Client: The target is WD repeat-containing protein 5 from Venturia nashicola, and the binder is an antibody Fv.
Target sequence: MHFQTLLPAILFAQSSFAYFCCYQWKDENAFTSFHTYFSADGHGGKDTWNPFNGCTITINKQGNGCGQWTKTTTKACNADSPYVHIGVAPNSACTGRP
Starting design, heavy and light, each chain numbered straight through: VH: QVQLQESGPGLVKPSETLSLTCTVSGGSINSRYSSWGWIRQPPGKGLEWIGSIKYGGRTYYNPSLKSRVTISVDTSKNQFSLKMNSMTAADTAVYYCARSELKKDYDRDEYIGVLFDYWGQGTLVTVSS VL: QSALTQPPSVSGAPGQRVAISCTGSSANIGADNYVHWYQQLPRTAPKLLIYGNKKRPSGVPDRFSGSQSGTSASLVITGLQPEDEADYFCQSVDEILRARVFGTGTKVTVL

Predicted complex (target, then binder):
Amino acid sequence: MHFQTLLPAILFAQSSFAYFCCYQWKDENAFTSFHTYFSADGHGGKDTWNPFNGCTITINKQGNGCGQWTKTTTKACNADSPYVHIGVAPNSACTGRP
Amino acid sequence: QVQLQESGPGLVKPSETLSLTCTVSGGSINSRYSSWGWIRQPPGKGLEWIGSIKYGGRTYYNPSLKSRVTISVDTSKNQFSLKMNSMTAADTAVYYCARSELKKDYDRDEYIGVLFDYWGQGTLVTVSS
Amino acid sequence: QSALTQPPSVSGAPGQRVAISCTGSSANIGADNYVHWYQQLPRTAPKLLIYGNKKRPSGVPDRFSGSQSGTSASLVITGLQPEDEADYFCQSVDEILRARVFGTGTKVTVL
């Protein structure tokens, strides 16, 4: 996933040596969604994200890429649906968002 | 097996309100993994989603039609309904009711939604003076 | 301009392979939204053919397959049969329009 976004930027930017991964909260209908980018430089650590009031997503950036990250969420993140998609998305899903 | 049947008038005068009902049999309309939708198809043309109603009564409408559409459910009759105000000749179409159900994707351990797995036969609504 | 664009028609002889494209954008297929496919035989209601990009419901032959890449999706029919002559629609969600959107439709003709 993250490997596909590196080549063009690396050749010209010199300032972009880290990967960026698109991360999403998306309800089951996809009519309400929030997206953000996280740096995926392989150094680990934690980030938090508040896509909306009451929903806090804590991301543990462990492993060899964004697909191996784990998360915890507050109850508000899942209040309206038996299934809410919270996780890594293709970078195309973040393009042109907020 | 779930079955859907549209009922209502086939002819509506311009500026009047269309009222259609979909009767669901072979399953309960009050299912937490289902939503119930209306889709229309003008003769010889493509499909347009009008709106849907989800378990718990939440509605979702095509924004292009939202100002004149109301979808409601009557669980005691196992039915859901469409009202569309201010009908014009451009609204002449076959109107379908359909079920949208969450399906499990065991490969990704997630649900797949917003698909229409059962459809009624459709009813032609003509708007004519 | 439609959110999901399909070729108006494709054709093939019995036994051949046809492919139907569904071209979207970053607002729909490219936003990690599933693509579903429907078959509509003449004067009948649409029938779910493929869901979740590539899954077949029970009763749909394995000669129908779906795929998705980037902002586009494809339906492939192998071993084309006369009963496959129908209209085919893709469907997804568009997050900018905030609507469930259908493709423009493709008529498959069996020669």
Structures and verdicts on binding alike come from computation, not measurement. I'd be much obliged if you could tell me whether heavy V114L, in CDR-H3, improves the affinity of this binder for the target.

Consultant: No, affinity is predicted to drop, so the starting design remains the current lead. There, heavy Val114 packs against target Asn29. The mutant has no reliable modelled pose, so the contacts don't explain why another greasy side chain, slightly larger, does less well.

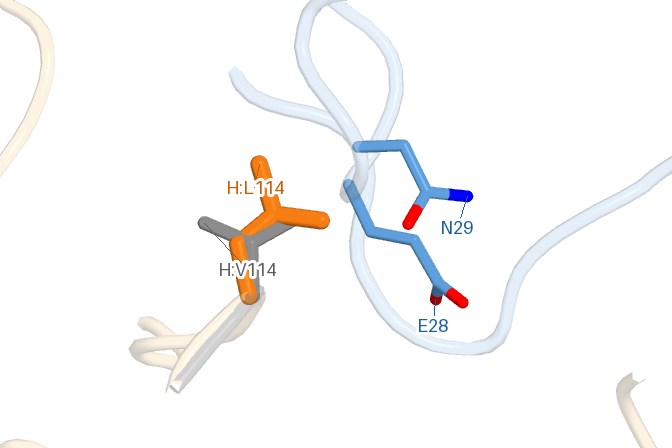
Heavy V114L near target Glu28 and Asn29, with the old side chain in gray, the new one in orange and the target in blue. Dashes in these pictures mark polar contacts in a single prediction; only those that persist from model to model count as bonds in the text.

Client: Is this binder a worse binder after heavy Y111N, also in CDR-H3, than the current lead is?

Consultant: No, it is predicted to bind about the same, and the current lead stays. Heavy Tyr111 stacks against target Tyr83; Asn111 only grazes Pro82, Tyr83 and Val84. Light Glu95 also loses its salt bridge with target Arg97. Heavy Leu102 now packs on target Pro82, which may offset some of the loss.

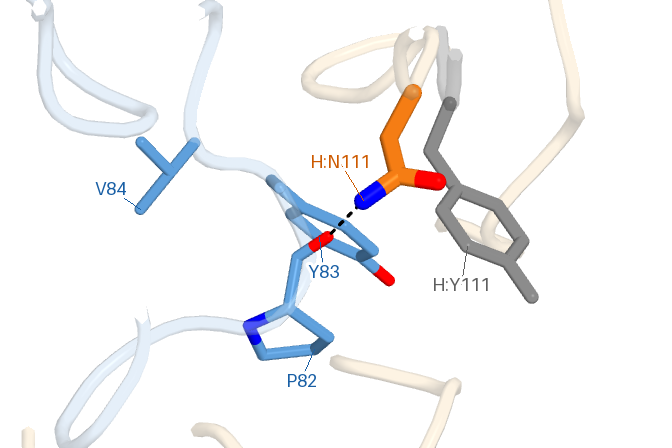
Heavy Y111N beside target Pro82, Tyr83 and Val84.

Client: Is the variant with heavy R108Y, light G30H and light V93I a weaker or stronger partner for the target?

Consultant: Much weaker, by prediction, and it is set aside. In the current lead, light Val93 in CDR-L3 packs on target Ala30 and Phe31, while heavy Arg108 and light Gly30 make only slight contact, with target His85 and with Ser92 and Ala93. The mutant's pose is unreliable, so the blame can't be divided among the three substitutions.

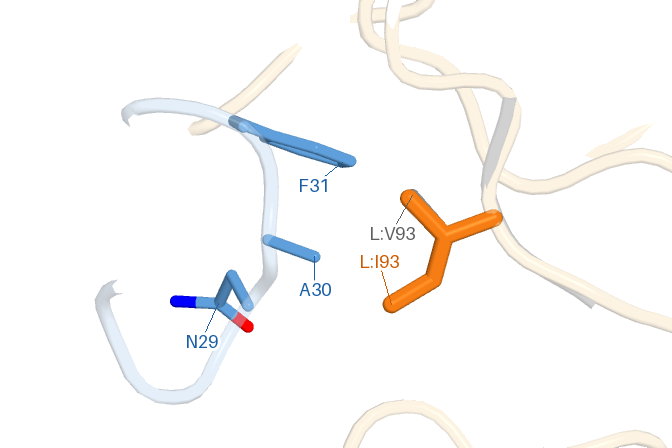
Light V93I near target Asn29, Ala30 and Phe31.

Client: Weaker or stronger: the binder with heavy Y111S, light S26T and light A31P?

Consultant: Much weaker, the model predicts, so the current lead holds. Light Ala31 in CDR-L1 uses its backbone to hydrogen-bond target Lys26. Proline lacks the backbone N–H that other residues have, which may matter here. Heavy Ser111 also gives up an aromatic ring, but with no dependable pose, neither change can be singled out. Light Ser26 merely grazes target Arg97 beforehand.

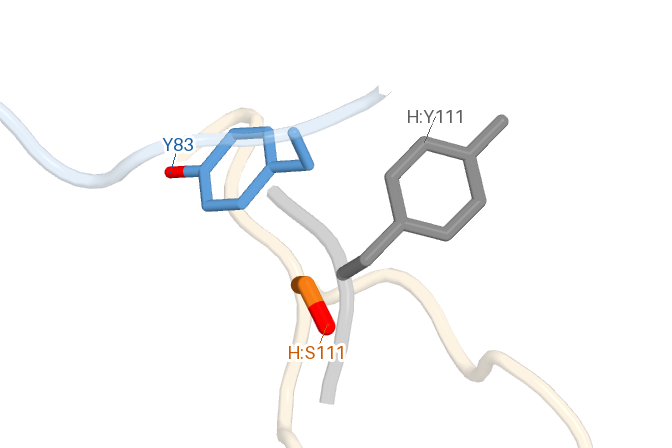
Heavy Y111S beside target Tyr83.

Client: I'd be much obliged if you could tell me whether heavy R108K, heavy Y111R and light D32F together improve the affinity of this binder for the target.

Consultant: No, predicted affinity is steady, and the current lead is kept. Light Asp32 hydrogen-bonds target Gln24 and packs on Pro90; Phe32 packs on target Ala89 instead. Heavy Arg111 still covers Tyr83 and adds Val84. Lys108 loses Arg108's slight touch on His85, and light Glu95 loses its salt bridge with Arg97. New packing perhaps balances lost polar contacts.

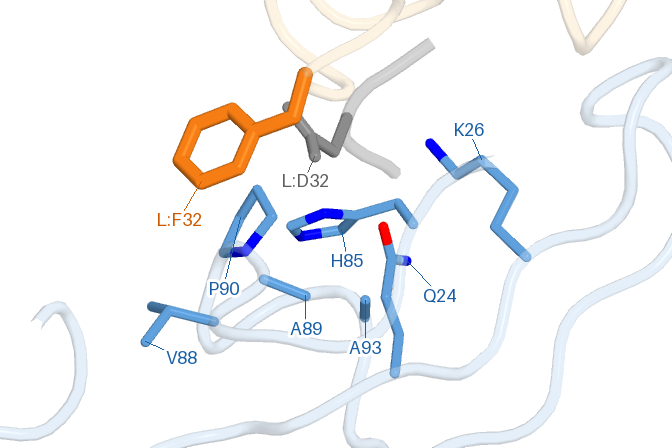
Light D32F among target residues including Gln24, Lys26, Ala89 and Pro90.

Client: Is this binder a worse binder after heavy D109Q, light G30S and light A99P than the current lead is?

Consultant: Yes, it is predicted to bind worse, and it goes no further. None of the three original residues does much: heavy Asp109 has no lasting target contact, light Gly30 grazes Ser92 and Ala93, and light Ala99 grazes Phe31. The mutant's pose is uncertain, so the contacts leave the drop unexplained.

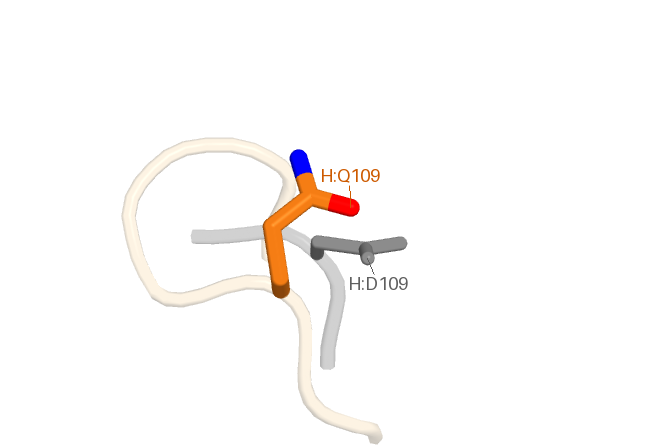
Heavy D109Q, with no target residue close enough to be drawn.

Client: Is the variant with light S26T, light V93Y and light R98G a weaker or stronger partner for the target?

Consultant: Weaker, it appears, and by a large predicted margin; the current lead stands. Light Arg98 in CDR-L3 packs on target Phe31 and its side chain hydrogen-bonds that residue's backbone. Glycine has no side chain to do either, a likely part of the loss. Tyr93 replaces a valine that packs on Ala30 and Phe31, however, and the pose is too uncertain to separate them.

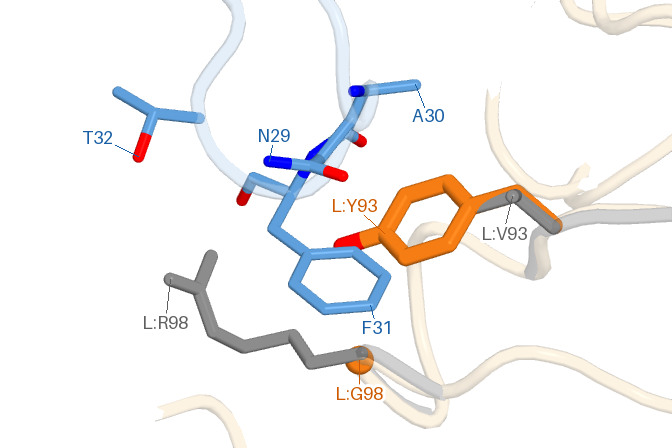
Light V93Y and light R98G near target Asn29, Ala30, Phe31 and Thr32.

Client: Weaker or stronger: the binder with heavy D109W, light N33V and light R98W?

Consultant: Much weaker, on the prediction, so nothing is carried forward. Light Asn33 in CDR-L1 hydrogen-bonds target Lys26, which valine's side chain cannot do. Trp98 is large and aromatic but lacks arginine's charge. Those polar losses may contribute, though no trustworthy pose shows it, and Trp109 arrives at the same time.

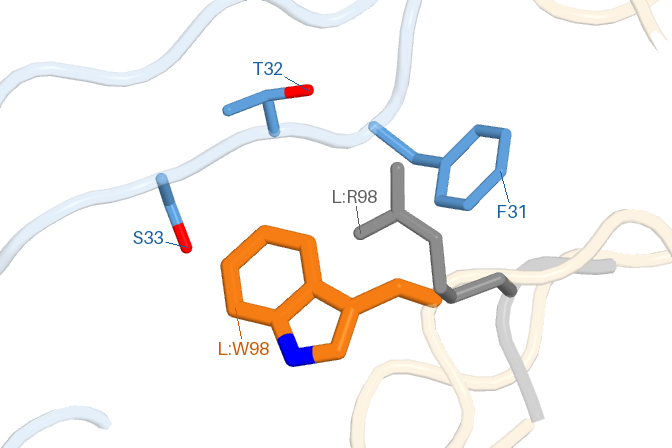
Light R98W near target Phe31, Thr32 and Ser33.

Client: I'd be much obliged if you could tell me whether light S26D, light D32G and light R98Y improve the affinity of this binder for the target.

Consultant: No, affinity is expected to drop, and the current lead is unchanged. Tyr98 still packs on target Phe31 but loses Arg98's hydrogen bond to its backbone. Gly32 loses the bond to Gln24 and the packing on Pro90, keeping slight contact with Lys26 and His85. Asp26 gains nothing lasting, and light Glu95 drops its salt bridge with Arg97. Fewer polar contacts probably explain the result, collectively.

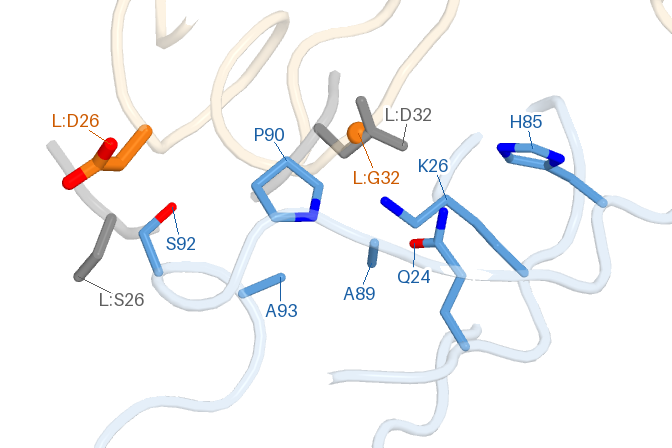
Light D32G and light S26D among target residues including Gln24, Lys26, Pro90 and Ser92.

Client: Is this binder a worse binder after heavy R32K, heavy R58T and heavy L102E than the current lead is?

Consultant: No, it is predicted to bind about the same, and the current lead stays. Heavy Arg58 in CDR-H2 loses its salt bridge with target Asp80, and heavy Lys54 loses its own with Glu28. Lys32 gives up a slight touch on Pro82. The pose shifts, though: Glu102 and heavy Tyr111 pack on Pro82, and light Asn33 packs on Glu28. These gains plausibly make up for the lost charge pairs.

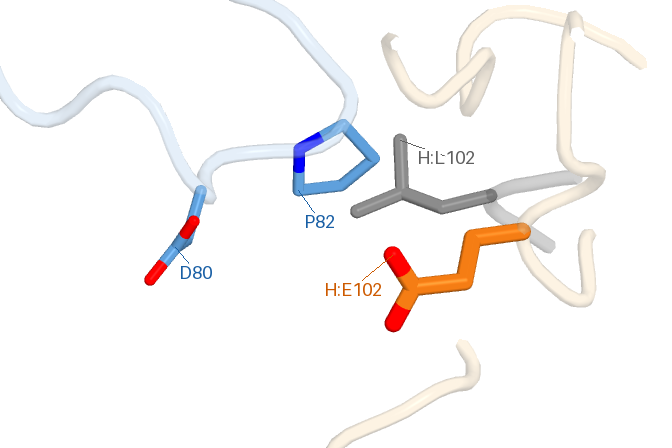
Heavy L102E near target Asp80 and Pro82.

Client: Is the light G30F variant a weaker or stronger partner for the target?

Consultant: Weaker, it appears from the prediction, so the current lead remains. Gly30 in CDR-L1 only grazes target Ser92 and Ala93, and Phe30 only grazes Lys26. The cost falls on its neighbours: Ala31 loses its backbone hydrogen bond to Lys26, and Asp32 loses both Gln24 and Pro90. The bulky ring probably disturbs this stretch of the loop.

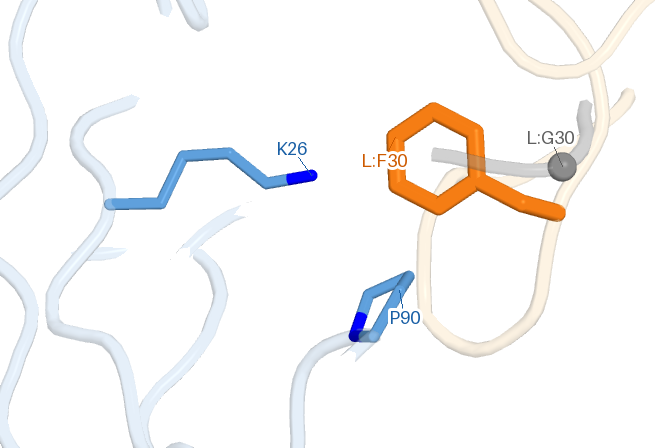
Light G30F near target Lys26 and Pro90.

Client: Weaker or stronger: the binder with heavy K54F, heavy D107E and heavy E110R?

Consultant: Stronger, and by a large predicted margin; this mutant becomes the current lead. Phe54 trades lysine's salt bridge with target Glu28 for packing on Glu28 and Asn29, while heavy Arg58 takes up a salt bridge with Glu28. Arg110 packs on Lys26 and His85, where Glu110 only grazed His85, despite sitting near lysine's like charge. Residue 107 has no lasting target contact either way. The broader packing may drive the gain, but the three substitutions share the credit.

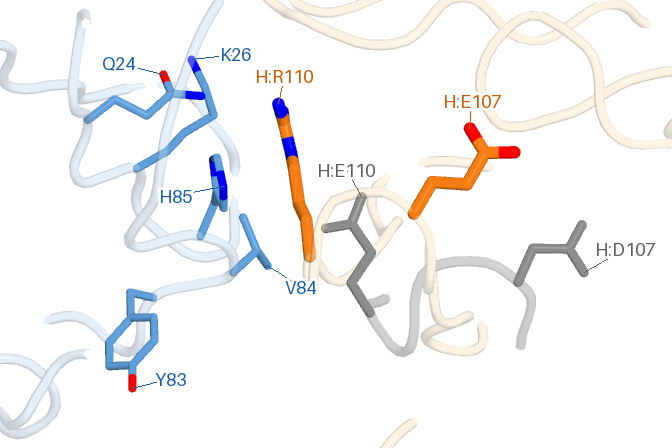
Heavy E110R and heavy D107E near target Gln24, Lys26, Tyr83, Val84 and His85.

Client: On that new lead, I'd be much obliged if you could tell me whether heavy V114Y improves the affinity of this binder for the target.

Consultant: Yes, affinity is predicted to improve, and heavy Tyr114 is carried forward. It packs on target Glu28, where Val114 packed on Asn29. The pose shifts: heavy Phe54 moves onto Tyr83, and heavy Leu102 packs on Pro82 and Tyr83, while Arg58 loses its contacts with Glu28 and Pro82. The larger aromatic side chain probably favors this rearranged packing.

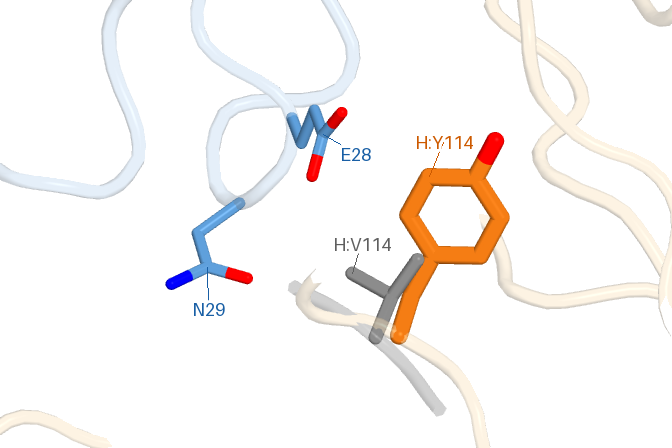
Heavy V114Y beside target Glu28 and Asn29.

Client: Is this binder a worse binder after heavy R110N than the current lead is?

Consultant: Yes, it is predicted to bind much worse, so Arg110 stays. In the current lead it forms a salt bridge with target Glu28 and packs on Lys26 and His85; Asn110 keeps only His85. Phe54 and Leu102 also lose their packing on Tyr83 and Pro82. As this is a single substitution, the loss points to arginine itself, likely its charge and reach.

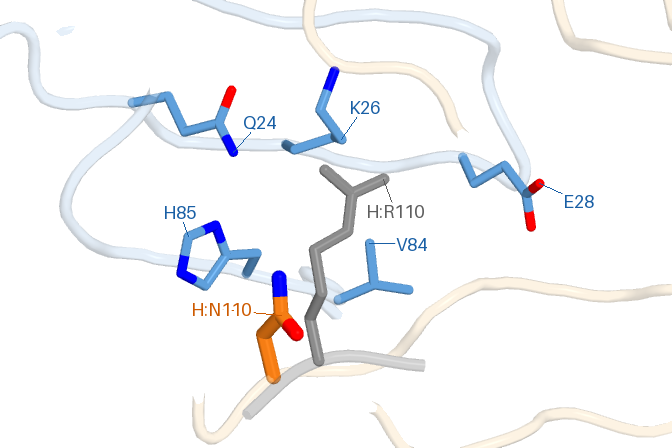
Heavy R110N near target Gln24, Lys26, Glu28, Val84 and His85.

Client: Is the variant with heavy R110L, heavy Y114K and light N33V a weaker or stronger partner for the target?

Consultant: Much weaker, the prediction says, and the current lead is kept. Leu110 cannot form arginine's salt bridge with target Glu28, Lys114 gives up the aromatic ring packed on that residue, and Val33 cannot make asparagine's side-chain hydrogen bond to Lys26. Any of these may hurt, but the pose is unreliable and the effects stay tangled.

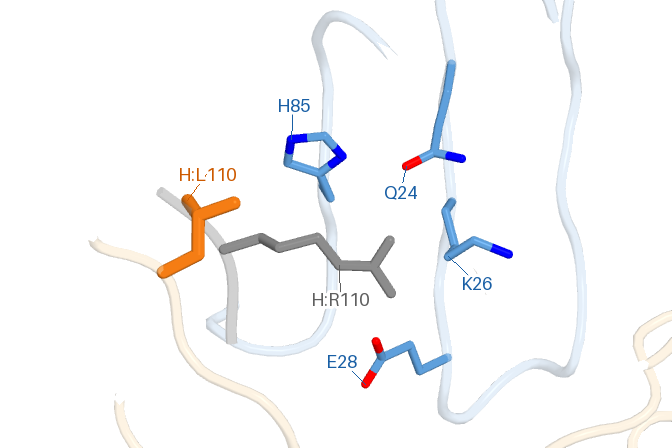
Heavy R110L near target Gln24, Lys26, Glu28 and His85.

Client: Weaker or stronger: the binder with heavy G113S, in CDR-H3?

Consultant: Much weaker, as modelled, so Gly113 is retained. Ser113 actually gains a side-chain hydrogen bond to the backbone of target Glu28, which Gly113 only grazes. Yet the pose shifts, and Phe54 and Leu102 leave Tyr83, with Leu102 also leaving Pro82. Arg58 regains Glu28 and Pro82. The lost packing probably outweighs these gains.

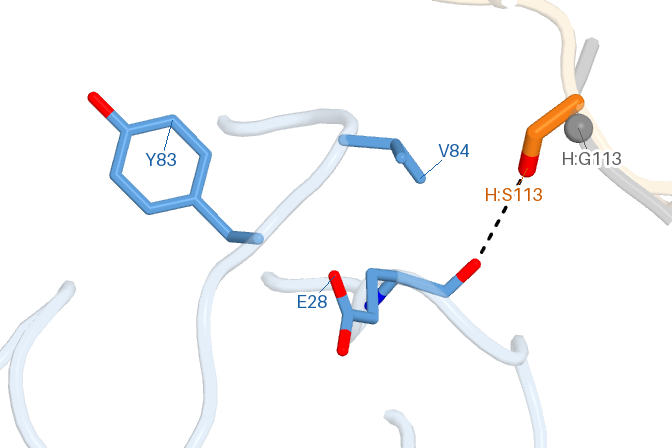
Heavy G113S near target Glu28, Tyr83 and Val84.

Client: I'd be much obliged if you could tell me whether light G30S, this time alone, improves the affinity of this binder for the target.

Consultant: No, affinity is predicted to drop sharply, and Gly30 stays. It makes only slight contact with target Ser92 and Ala93, so little direct binding is at stake. The mutant lacks a dependable pose, but even a small side chain seems unwelcome here.

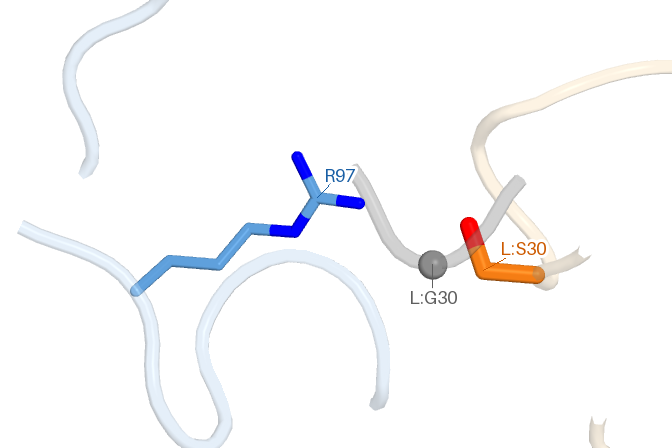
Light G30S near target Arg97.

Client: Is this binder a worse binder after heavy I112H, light N33F and light A99F than the current lead is?

Consultant: Yes, much worse by prediction, and the current lead stands. Phe33 packs on target Lys26 and Glu28 but loses asparagine's hydrogen bond to Lys26. Light Glu95 loses its salt bridge with Lys26, Arg110 its packing there, and Phe54 its packing on Tyr83. Residue 112 has no lasting contact before or after, and residue 99 only grazes Phe31. The lost polar contacts probably matter, but the substitutions can't be ranked.

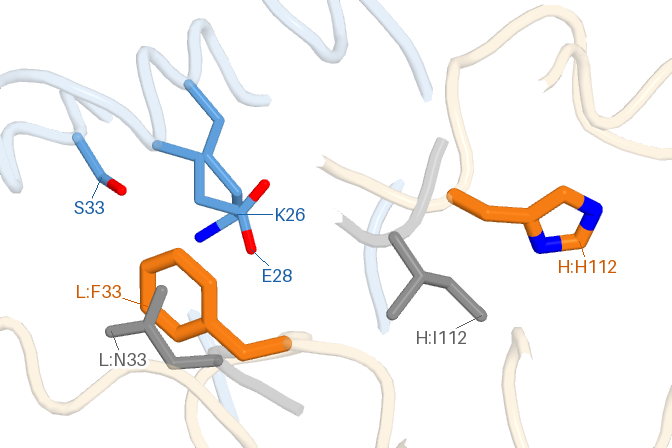
Light N33F and heavy I112H near target Lys26, Glu28 and Ser33.

Client: Which design is best overall?

Consultant: The one carrying heavy K54F, D107E, E110R and V114Y, predicted to bind far better than the starting design.
Best design, heavy and light: VH: QVQLQESGPGLVKPSETLSLTCTVSGGSINSRYSSWGWIRQPPGKGLEWIGSIFYGGRTYYNPSLKSRVTISVDTSKNQFSLKMNSMTAADTAVYYCARSELKKDYERDRYIGYLFDYWGQGTLVTVSS VL: QSALTQPPSVSGAPGQRVAISCTGSSANIGADNYVHWYQQLPRTAPKLLIYGNKKRPSGVPDRFSGSQSGTSASLVITGLQPEDEADYFCQSVDEILRARVFGTGTKVTVL

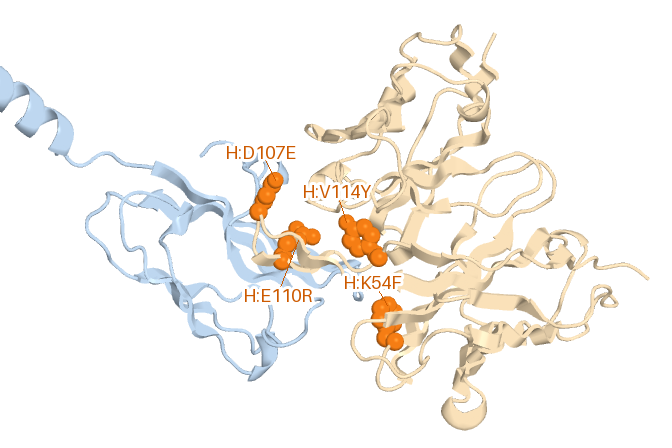
The whole final complex, with the target in pale blue, the binder in pale orange and the side chains that differ from the start as orange spheres.

Client: So what does this target want from a binder?

Consultant: The predictions favor a heavy chain that offers aromatic and greasy side chains around target Asn29, Pro82 and Tyr83, plus one well-placed positive charge. Tyr114 has the clearest support, since it improves the lead alone; leucine there does worse in the starting design, and lysine fails in company. Arg110 is also well supported: asparagine alone costs a great deal. Phe54 fits the pattern, packing on Asn29 and Tyr83 in the final model, but it arrives with two other substitutions. Heavy position 111 looks more forgiving, as asparagine alone changes little.

On the light chain, the predictions favor polar side chains around target Lys26: Glu95 for its charge and Asn33 for its hydrogen bond, alongside Ala31's backbone. Arg98 combines packing on Phe31 with hydrogen bonding, and glycine, tryptophan and tyrosine all accompany losses there. Changes at 31, 33 and 98 are only ever tried in company, so that advice is tentative. So is any rule for Asp32, where phenylalanine appears in a mutant that holds steady and glycine in one that weakens.

What to avoid is clearer at two glycines. Light Gly30 and heavy Gly113 touch the target only slightly, yet serine alone at either is predicted to be very costly, and phenylalanine at light 30 also does worse. A new contact is no guarantee of a gain if it disturbs the packing around it.